A binder for this site on bacterial holo-[acyl-carrier-protein] synthase faces a mixed chemical problem: on a mostly helical surface, aromatic and aliphatic side chains that favour burial lie alongside charged and polar groups that are costly to remove from water.

Target sequence: MIHGIGIDMVAVSRMRDNIDQYGNNFASKILNDHELKEYESVSSPAHYLAKHFAAKEALTKALGTGFRDGISLKNISIHHETSGQPRIVCDGKTREIMSSIGIVSCHLSLSDEKDYAYACVVLEKTHAAGH

Starting binder, a 124-residue nanobody: QVQLVESGGGLVQAGDSLRLACAASGITISDVPMGWFRQAPGKEREYIARISDMFGFTYYADSVKGRYTISRDNAKNTAYLQMNSLKPEDTANYYCAARLYSRRPKPGEKYDYWGQGTQVTVSS

Predicted structure:
């Protein structure tokens, strides 16, 4: 049963301008420590940030909450499988809230091009018959 | 349509403080970078301060660093420039500006909208 769907689009130039002005201080507002280690070695920091920010925004839209009540950029992580497939992993208050409303699956699709990153998140929740 | 209106300028003495305001309409200032510029007579426009659209990061030119503070009040849709320890060389017309992130951003894009300016005159 679908709980919600979220879509977000982020201009790469928005990330690039902020990286150019504020460096890793800016990146650390979006990324947790695990993601920051990966970020330091990527070929395009601006695209990496745009994709991660878009994914985290899309998750909060799918939840219907925004970044509040302890849901933060820091307790949402975007992991990449060996195949390159992205996955959302939540911890802290974000995980607690998702569990409390019965979220059992989080599907993420990412795409980017020269100028934009796009994210789509679909959240599934417990069907009563599935207990 | 976007409109930026500066206010709070005037004549002050060296060492005084002023707070400039930039009231915006047609945009939400929390969604865009806001900047302050100044131009003295016969000189090029000088970029002096910026506040990021994200997380409240700021930038200041060396000429004003430590003396000026940029901020914004999202409820009033207004950006501010607090200017302390003013010097005669701070005499200029002060402008606020906003940059809009386009869905199709242009390379090298700078500030898209400008206010009319407010004069600050600092007497020795």
């Amino acid at each position: 049963m679908i709980h919600g769907i979220g879509i977000d689009m982020v201009a790469v130039s928005r990330m690039r301008d902020n990286i150019d002005q504020y460096g890793n201080n800016f990146a650390s507002k979006i990324l947790n420590d695990h993601e920051l280690k990966e970020y330091e070695s990527v070929s395009s920091p601006a695209h990496y940030l745009a994709k991660h920010f878009a994914a985290k925004e899309a998750l909060t839209k799918a939840l219907g909450t925004g970044f509040r009540d302890g849901i933060s950029l820091k307790n949402i992580s975007i992991h990449h499988e060996t195949s390159g497939q992205p996955r959302i992993v939540c911890d802290g208050k974000t995980r607690e809230i998702m569990s409390s409303i019965g979220i059992v699956s989080c599907h993420l699709s990412l795409s980017d091009e020269k100028d934009y990153a796009y994210a789509c998140v679909v959240l599934e929740k417990t069907h009563a018959a599935g207990h | 349509q976007v409109q930026l209106v500066e206010s709070g300028g005037g004549l002050v003495q060296a060492g005084d403080s002023l707070r400039l305001a930039c009231a915006a309409s047609g945009i939400t200032i929390s969604d865009v970078p806001m900047g302050w510029f100044r131009q003295a007579p016969g000189k090029e426009r000088e970029y002096i301060a910026r506040i990021s659209d994200m997380f409240g990061f700021t930038y200041y030119a060396d000429s004003v660093k430590g003396r000026y503070t940029i901020s914004r009040d999202n409820a009033k849709n207004t950006a501010y420039l607090q200017m302390n320890s003013l010097k005669p060389e701070d005499t200029a017309n002060y402008y606020c500006a906003a940059r809009l992130y386009s869905r199709r951003p242009k390379p090298g894009e700078k500030y898209d909208y400008w206010g009319q300016g407010t004069q600050v005159t600092v007497s020795s």

All structures and effects of substitutions are inferred from computation, and none is measured. Residues are numbered sequentially along each chain, and each trial modifies the baseline, the best design so far.

In trial 1, binder phenylalanine 55 to valine with proline 105 to valine is predicted to strongly disfavour the interaction. In the baseline, Phe55 of the binding loop CDR2 lies against target Phe26, Lys29, Ile30 and Leu73, while Pro105 of CDR3 meets target Ser13. The variant cannot be placed reliably. Valine may be too short to replace the ring, but the two effects are not separated.

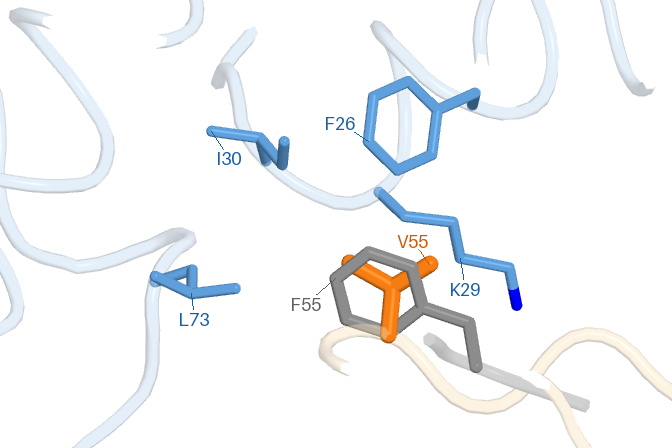
Phenylalanine 55 to valine, with the old side chain in gray, the new in orange, and target Phe26, Lys29, Ile30 and Leu73 in blue. Throughout, dashed lines are the polar contacts of just the one model drawn; the description keeps to bonds found in a majority of the models.

In trial 2, following binder phenylalanine 57 to leucine and threonine 58 to methionine, predicted affinity increases. In CDR2, Phe57 contacts target Tyr22, Asn25, Phe26 and Lys29; Leu57 keeps Tyr22 and Phe26 and adds a backbone hydrogen bond to Tyr22. Residue 58 only grazes Tyr22 in either form. The smaller leucine may let the backbone settle closer, although neither substitution is isolated. Both enter the baseline.

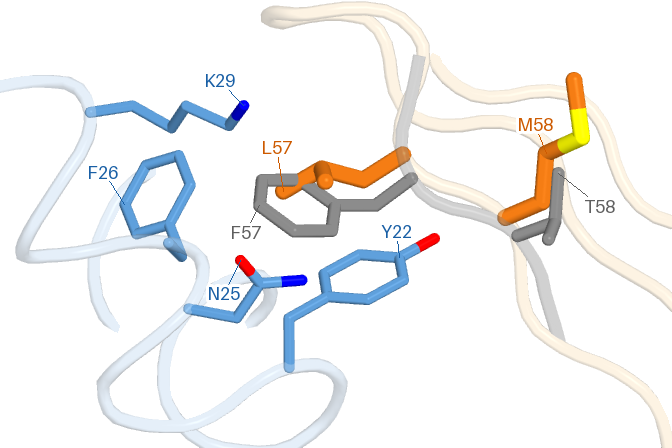
Phenylalanine 57 to leucine and threonine 58 to methionine, with target Tyr22, Asn25, Phe26 and Lys29.

If serine 52 to asparagine and tyrosine 59 to leucine are applied to the binder's CDR2, as in trial 3, binding is expected to stay about flat. Asn52, like serine, hydrogen bonds to target Asn18 and rests against target Tyr22. Residue 59 shifts its contact from target Gln21 to Tyr22. The exchange appears even, and the baseline stands.

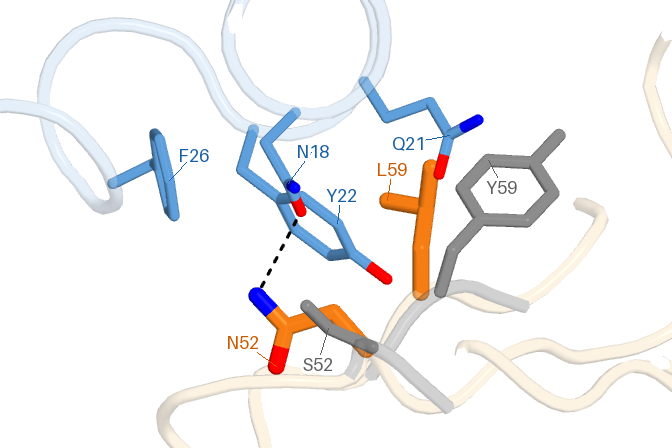
Serine 52 to asparagine and tyrosine 59 to leucine, with target Asn18, Gln21, Tyr22 and Phe26.

Trial 4, binder serine 52 to glycine with leucine 57 to isoleucine, reads as a large loss for predicted binding. Both original residues engage target Tyr22, and no dependable complex emerges without them. Glycine may loosen the loop, or isoleucine, which branches beside the backbone, may disturb the hydrogen bond at 57.

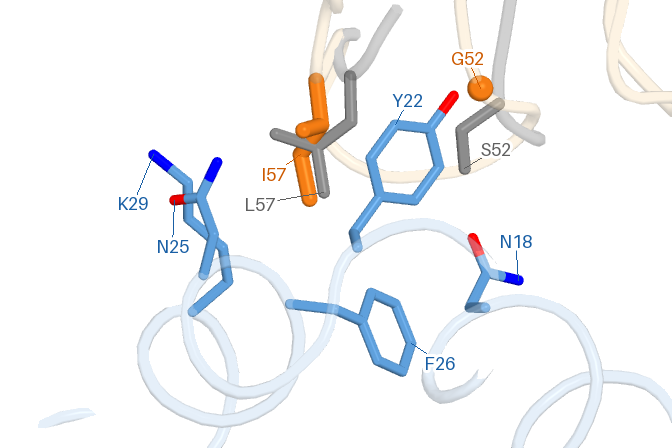
Serine 52 to glycine and leucine 57 to isoleucine, with target Asn18, Tyr22, Asn25, Phe26 and Lys29.

For trial 5, binder phenylalanine 55 to leucine alone, the computed binding outlook is strongly negative. The variant's position on the target is uncertain. Because leucine is also nonpolar, the patch formed by target Phe26, Lys29, Ile30 and Leu73 probably needs the size and flat shape of the ring as well as its hydrophobicity.

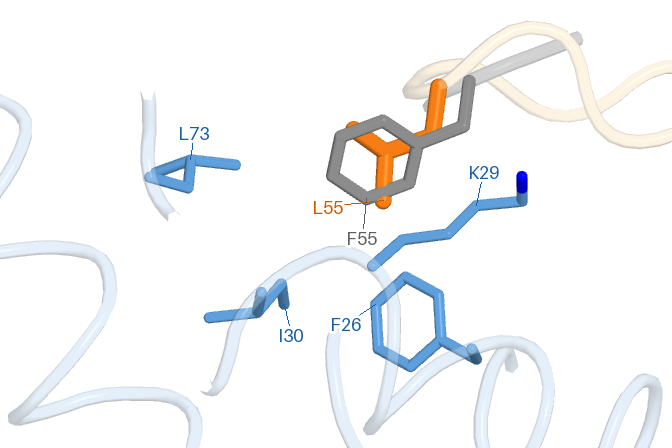
Phenylalanine 55 to leucine, with target Phe26, Lys29, Ile30 and Leu73.

Under trial 6, binder phenylalanine 55 to methionine with tyrosine 59 to arginine, the modelled interaction is heavily disfavoured. Met55 reaches target Lys29 and Leu73 but loses Phe26 and Ile30. Arg59 replaces packing against target Gln21 with a hydrogen bond to its backbone, while binder Leu57 loses its bond to target Tyr22. Thinner packing at 55 is a plausible cause, consistent with trial 5, though arginine may contribute.

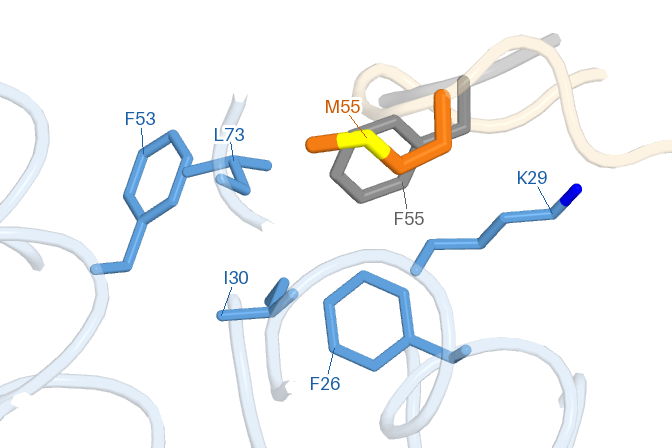
Phenylalanine 55 to methionine, with target Phe26, Lys29, Ile30, Phe53 and Leu73.

In trial 7, after binder aspartate 53 to threonine and phenylalanine 55 to leucine, predicted affinity falls sharply. Asp53 in CDR2 forms a salt bridge with target Arg14 and a hydrogen bond to target Asn18, and neutral threonine cannot supply the charge. No reliable arrangement is found. Since Leu55 alone is already damaging, the cost of threonine is unknown.

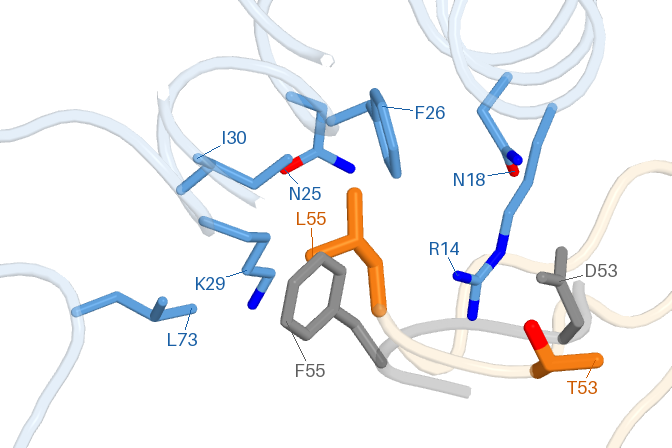
Aspartate 53 to threonine and phenylalanine 55 to leucine, overlaid on the baseline pose, with target Arg14, Asn18, Phe26, Lys29, Ile30 and Leu73.

When trial 8 applies arginine 50 to histidine and aspartate 53 to asparagine to the binder, modelled binding goes down steeply. Arg50 in CDR2 lies against target Gln21 in the baseline; the variant's contacts cannot be assigned. Histidine shortens the reach at 50, and asparagine removes the charge facing target Arg14, so either could be responsible.

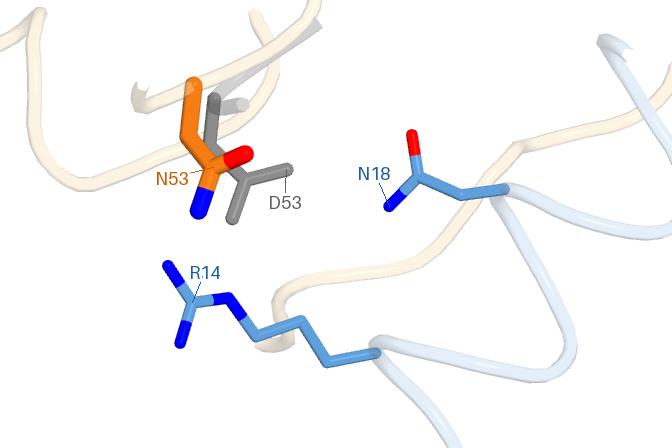
Aspartate 53 to asparagine, overlaid on the baseline pose, with target Arg14 and Asn18.

Trial 9, binder leucine 57 to phenylalanine with arginine 104 to glycine, amounts to a major predicted loss. The variant has no well-defined placement. Restoring phenylalanine may forfeit the backbone bond to target Tyr22, yet the starting design tolerates that residue, and Arg104 in CDR3 has no persistent target contact. The contacts therefore do not explain the size of the drop.

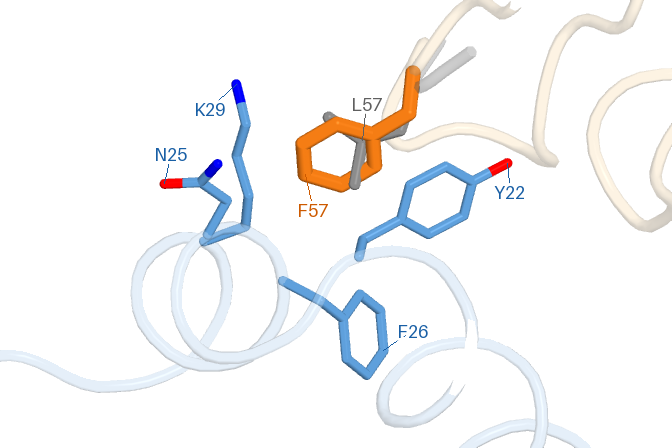
Leucine 57 to phenylalanine, with target Tyr22, Asn25, Phe26 and Lys29.

For trial 10, binder aspartate 53 to leucine with methionine 58 to isoleucine, the predicted outlook is far poorer. Met58 only brushes target Tyr22, whereas Asp53 pairs with target Arg14. A hydrocarbon facing that charge is the likelier problem, but the substitutions are not separated and the new geometry is unresolved.

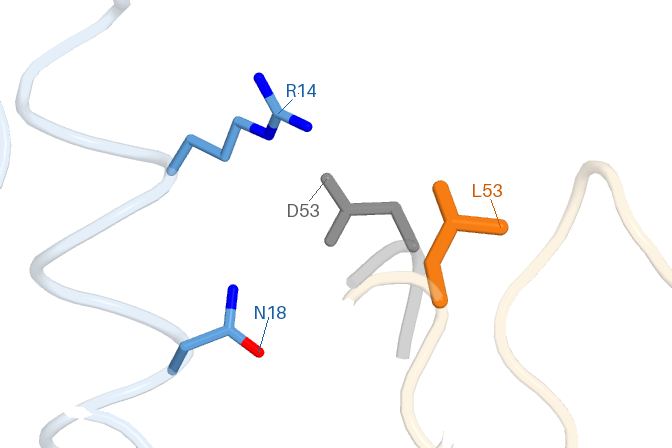
Aspartate 53 to leucine, with target Arg14 and Asn18.

Under trial 11, binder aspartate 53 to asparagine with arginine 104 to aspartate, the interaction is expected to be strongly disfavoured. No trustworthy complex results. Asparagine resembles aspartate in shape but cannot form the salt bridge to target Arg14, suggesting that charge matters here. The charge reversal at 104 remains an alternative explanation.

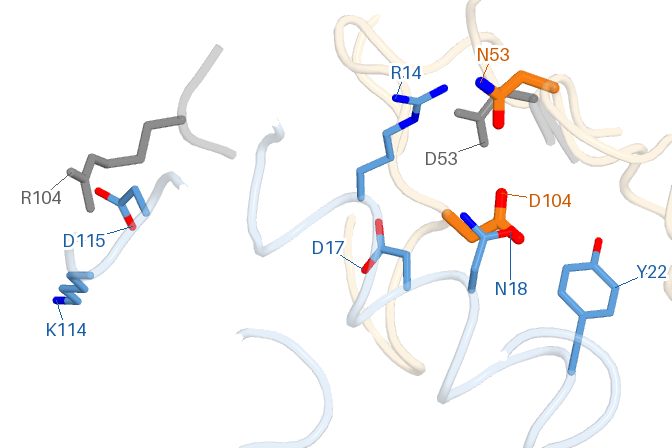
Aspartate 53 to asparagine and arginine 104 to aspartate, overlaid on the baseline pose, with target Arg14, Asp17, Asn18, Tyr22, Lys114 and Asp115.

In trial 12, following binder serine 52 to alanine, computed affinity increases. Ala52 gives up the hydrogen bond to target Asn18 but stays against target Tyr22. Elsewhere, binder Lys110 gains a salt bridge with target Asp17, and binder Met54 loses contact with target Met15. A polar group at 52, whether serine or asparagine, may not repay the cost of shedding water, while alanine packs without glycine's flexibility. Ala52 joins the baseline.

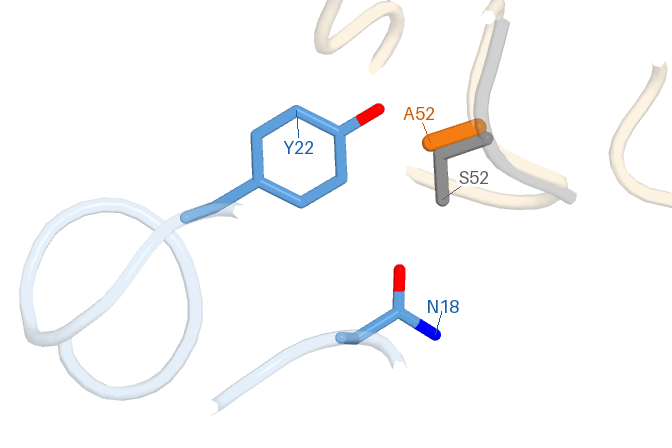
Serine 52 to alanine, with target Asn18 and Tyr22.

If the binder takes isoleucine 51 to aspartate and phenylalanine 55 to tryptophan, as in trial 13, predicted binding drops far below the baseline. Ile51 in CDR2 makes only marginal contact with target Tyr22, and the variant cannot be positioned with confidence. Tryptophan may be too bulky for the patch that Phe55 occupies, or a charge at 51 may unsettle the loop.

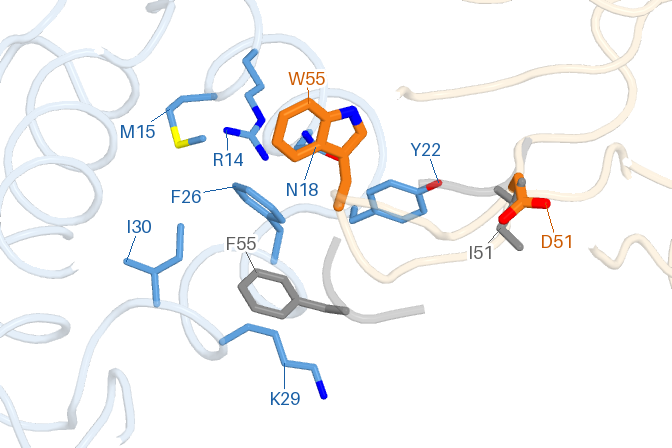
Isoleucine 51 to aspartate and phenylalanine 55 to tryptophan, overlaid on the baseline pose, with target Arg14, Met15, Asn18, Tyr22, Phe26, Lys29 and Ile30.

Trial 14, binder arginine 50 to asparagine alone, registers as a large loss for modelled binding. Arg50 rests against target Gln21, whereas the variant finds no reliable placement. Arginine's length, its positive charge or both probably matter at this position.

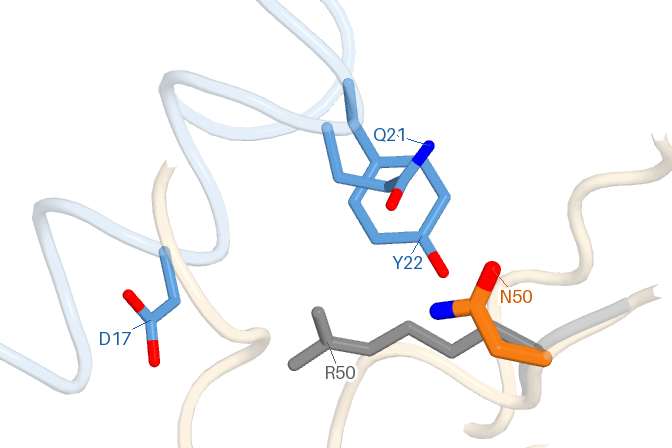
Arginine 50 to asparagine, overlaid on the baseline pose, with target Asp17, Gln21 and Tyr22.

For trial 15, binder serine 102 to threonine with glycine 108 to proline, both in CDR3, the predicted outlook is positive. Ser102 has a backbone hydrogen bond to target Tyr116, whereas Thr102 only skims target Ser13 and Arg16. Gly108 has no lasting contact, and Pro108 just reaches target Gln21.

The larger changes occur elsewhere. Binder Arg50 gains a salt bridge with target Asp17 and a hydrogen bond to target Gln21, and binder Met54 regains target Met15. Binder Tyr47 and Tyr59 leave Gln21, and binder Asp53 loses its bond to target Asn18. A stiffer loop may reseat the binder, but neither substitution can be credited alone. Both are kept.

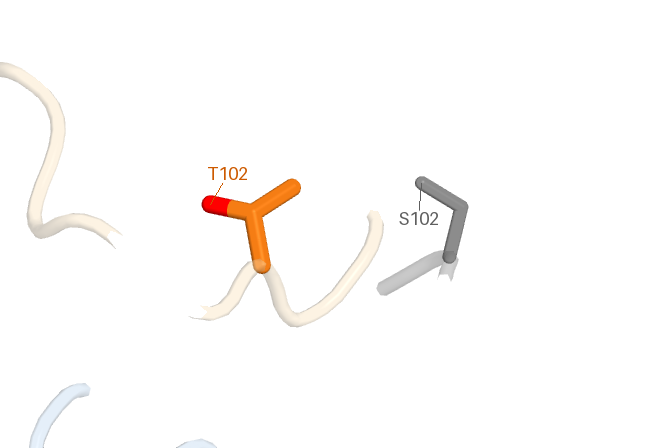
Serine 102 to threonine, with the earlier binder overlaid on the variant's pose and no target residue near enough to draw.

The best design is that of trial 15, which carries Ala52, Leu57, Met58, Thr102 and Pro108. It is predicted to bind far better than the starting nanobody, with a confidently modelled interface.

Final sequence: QVQLVESGGGLVQAGDSLRLACAASGITISDVPMGWFRQAPGKEREYIARIADMFGLMYYADSVKGRYTISRDNAKNTAYLQMNSLKPEDTANYYCAARLYTRRPKPPEKYDYWGQGTQVTVSS

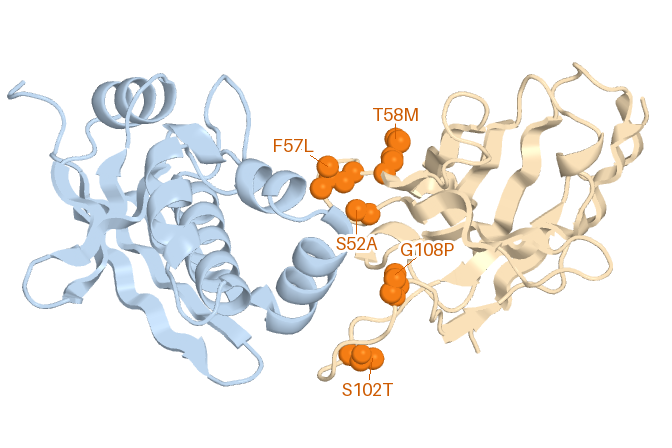
The final complex, with the target in pale blue, the binder in pale orange and side chains that differ from the start as orange spheres.

The predictions favour a binder whose CDR2 presents a closely fitted nonpolar surface. Phe55 covers target Phe26, Lys29, Ile30 and Leu73, and Met54, never varied, meets target Arg14, Met15, Phe26 and Phe53. Against target Tyr22, the preferred residues are a small alanine at 52 and leucine at 57, the latter introduced together with Met58.

Around this surface, the predictions favour complementary charges: a long, positive Arg50 for target Asp17 and Gln21, and a negative Asp53 for target Arg14, although the evidence at 53 comes only from paired substitutions. In CDR3, Arg99 and Arg103 form salt bridges with target Asp17 and Asp115 respectively, Tyr101 hydrogen bonds to target Asn18, and the Thr102 and Pro108 pair appears to help indirectly. The predictions argue against replacing Phe55, even with another hydrophobic residue, shortening Arg50 or neutralising Asp53. Less certainly, they also discourage glycine at 52, isoleucine at 57, aspartate at 51 and the removal of Arg104.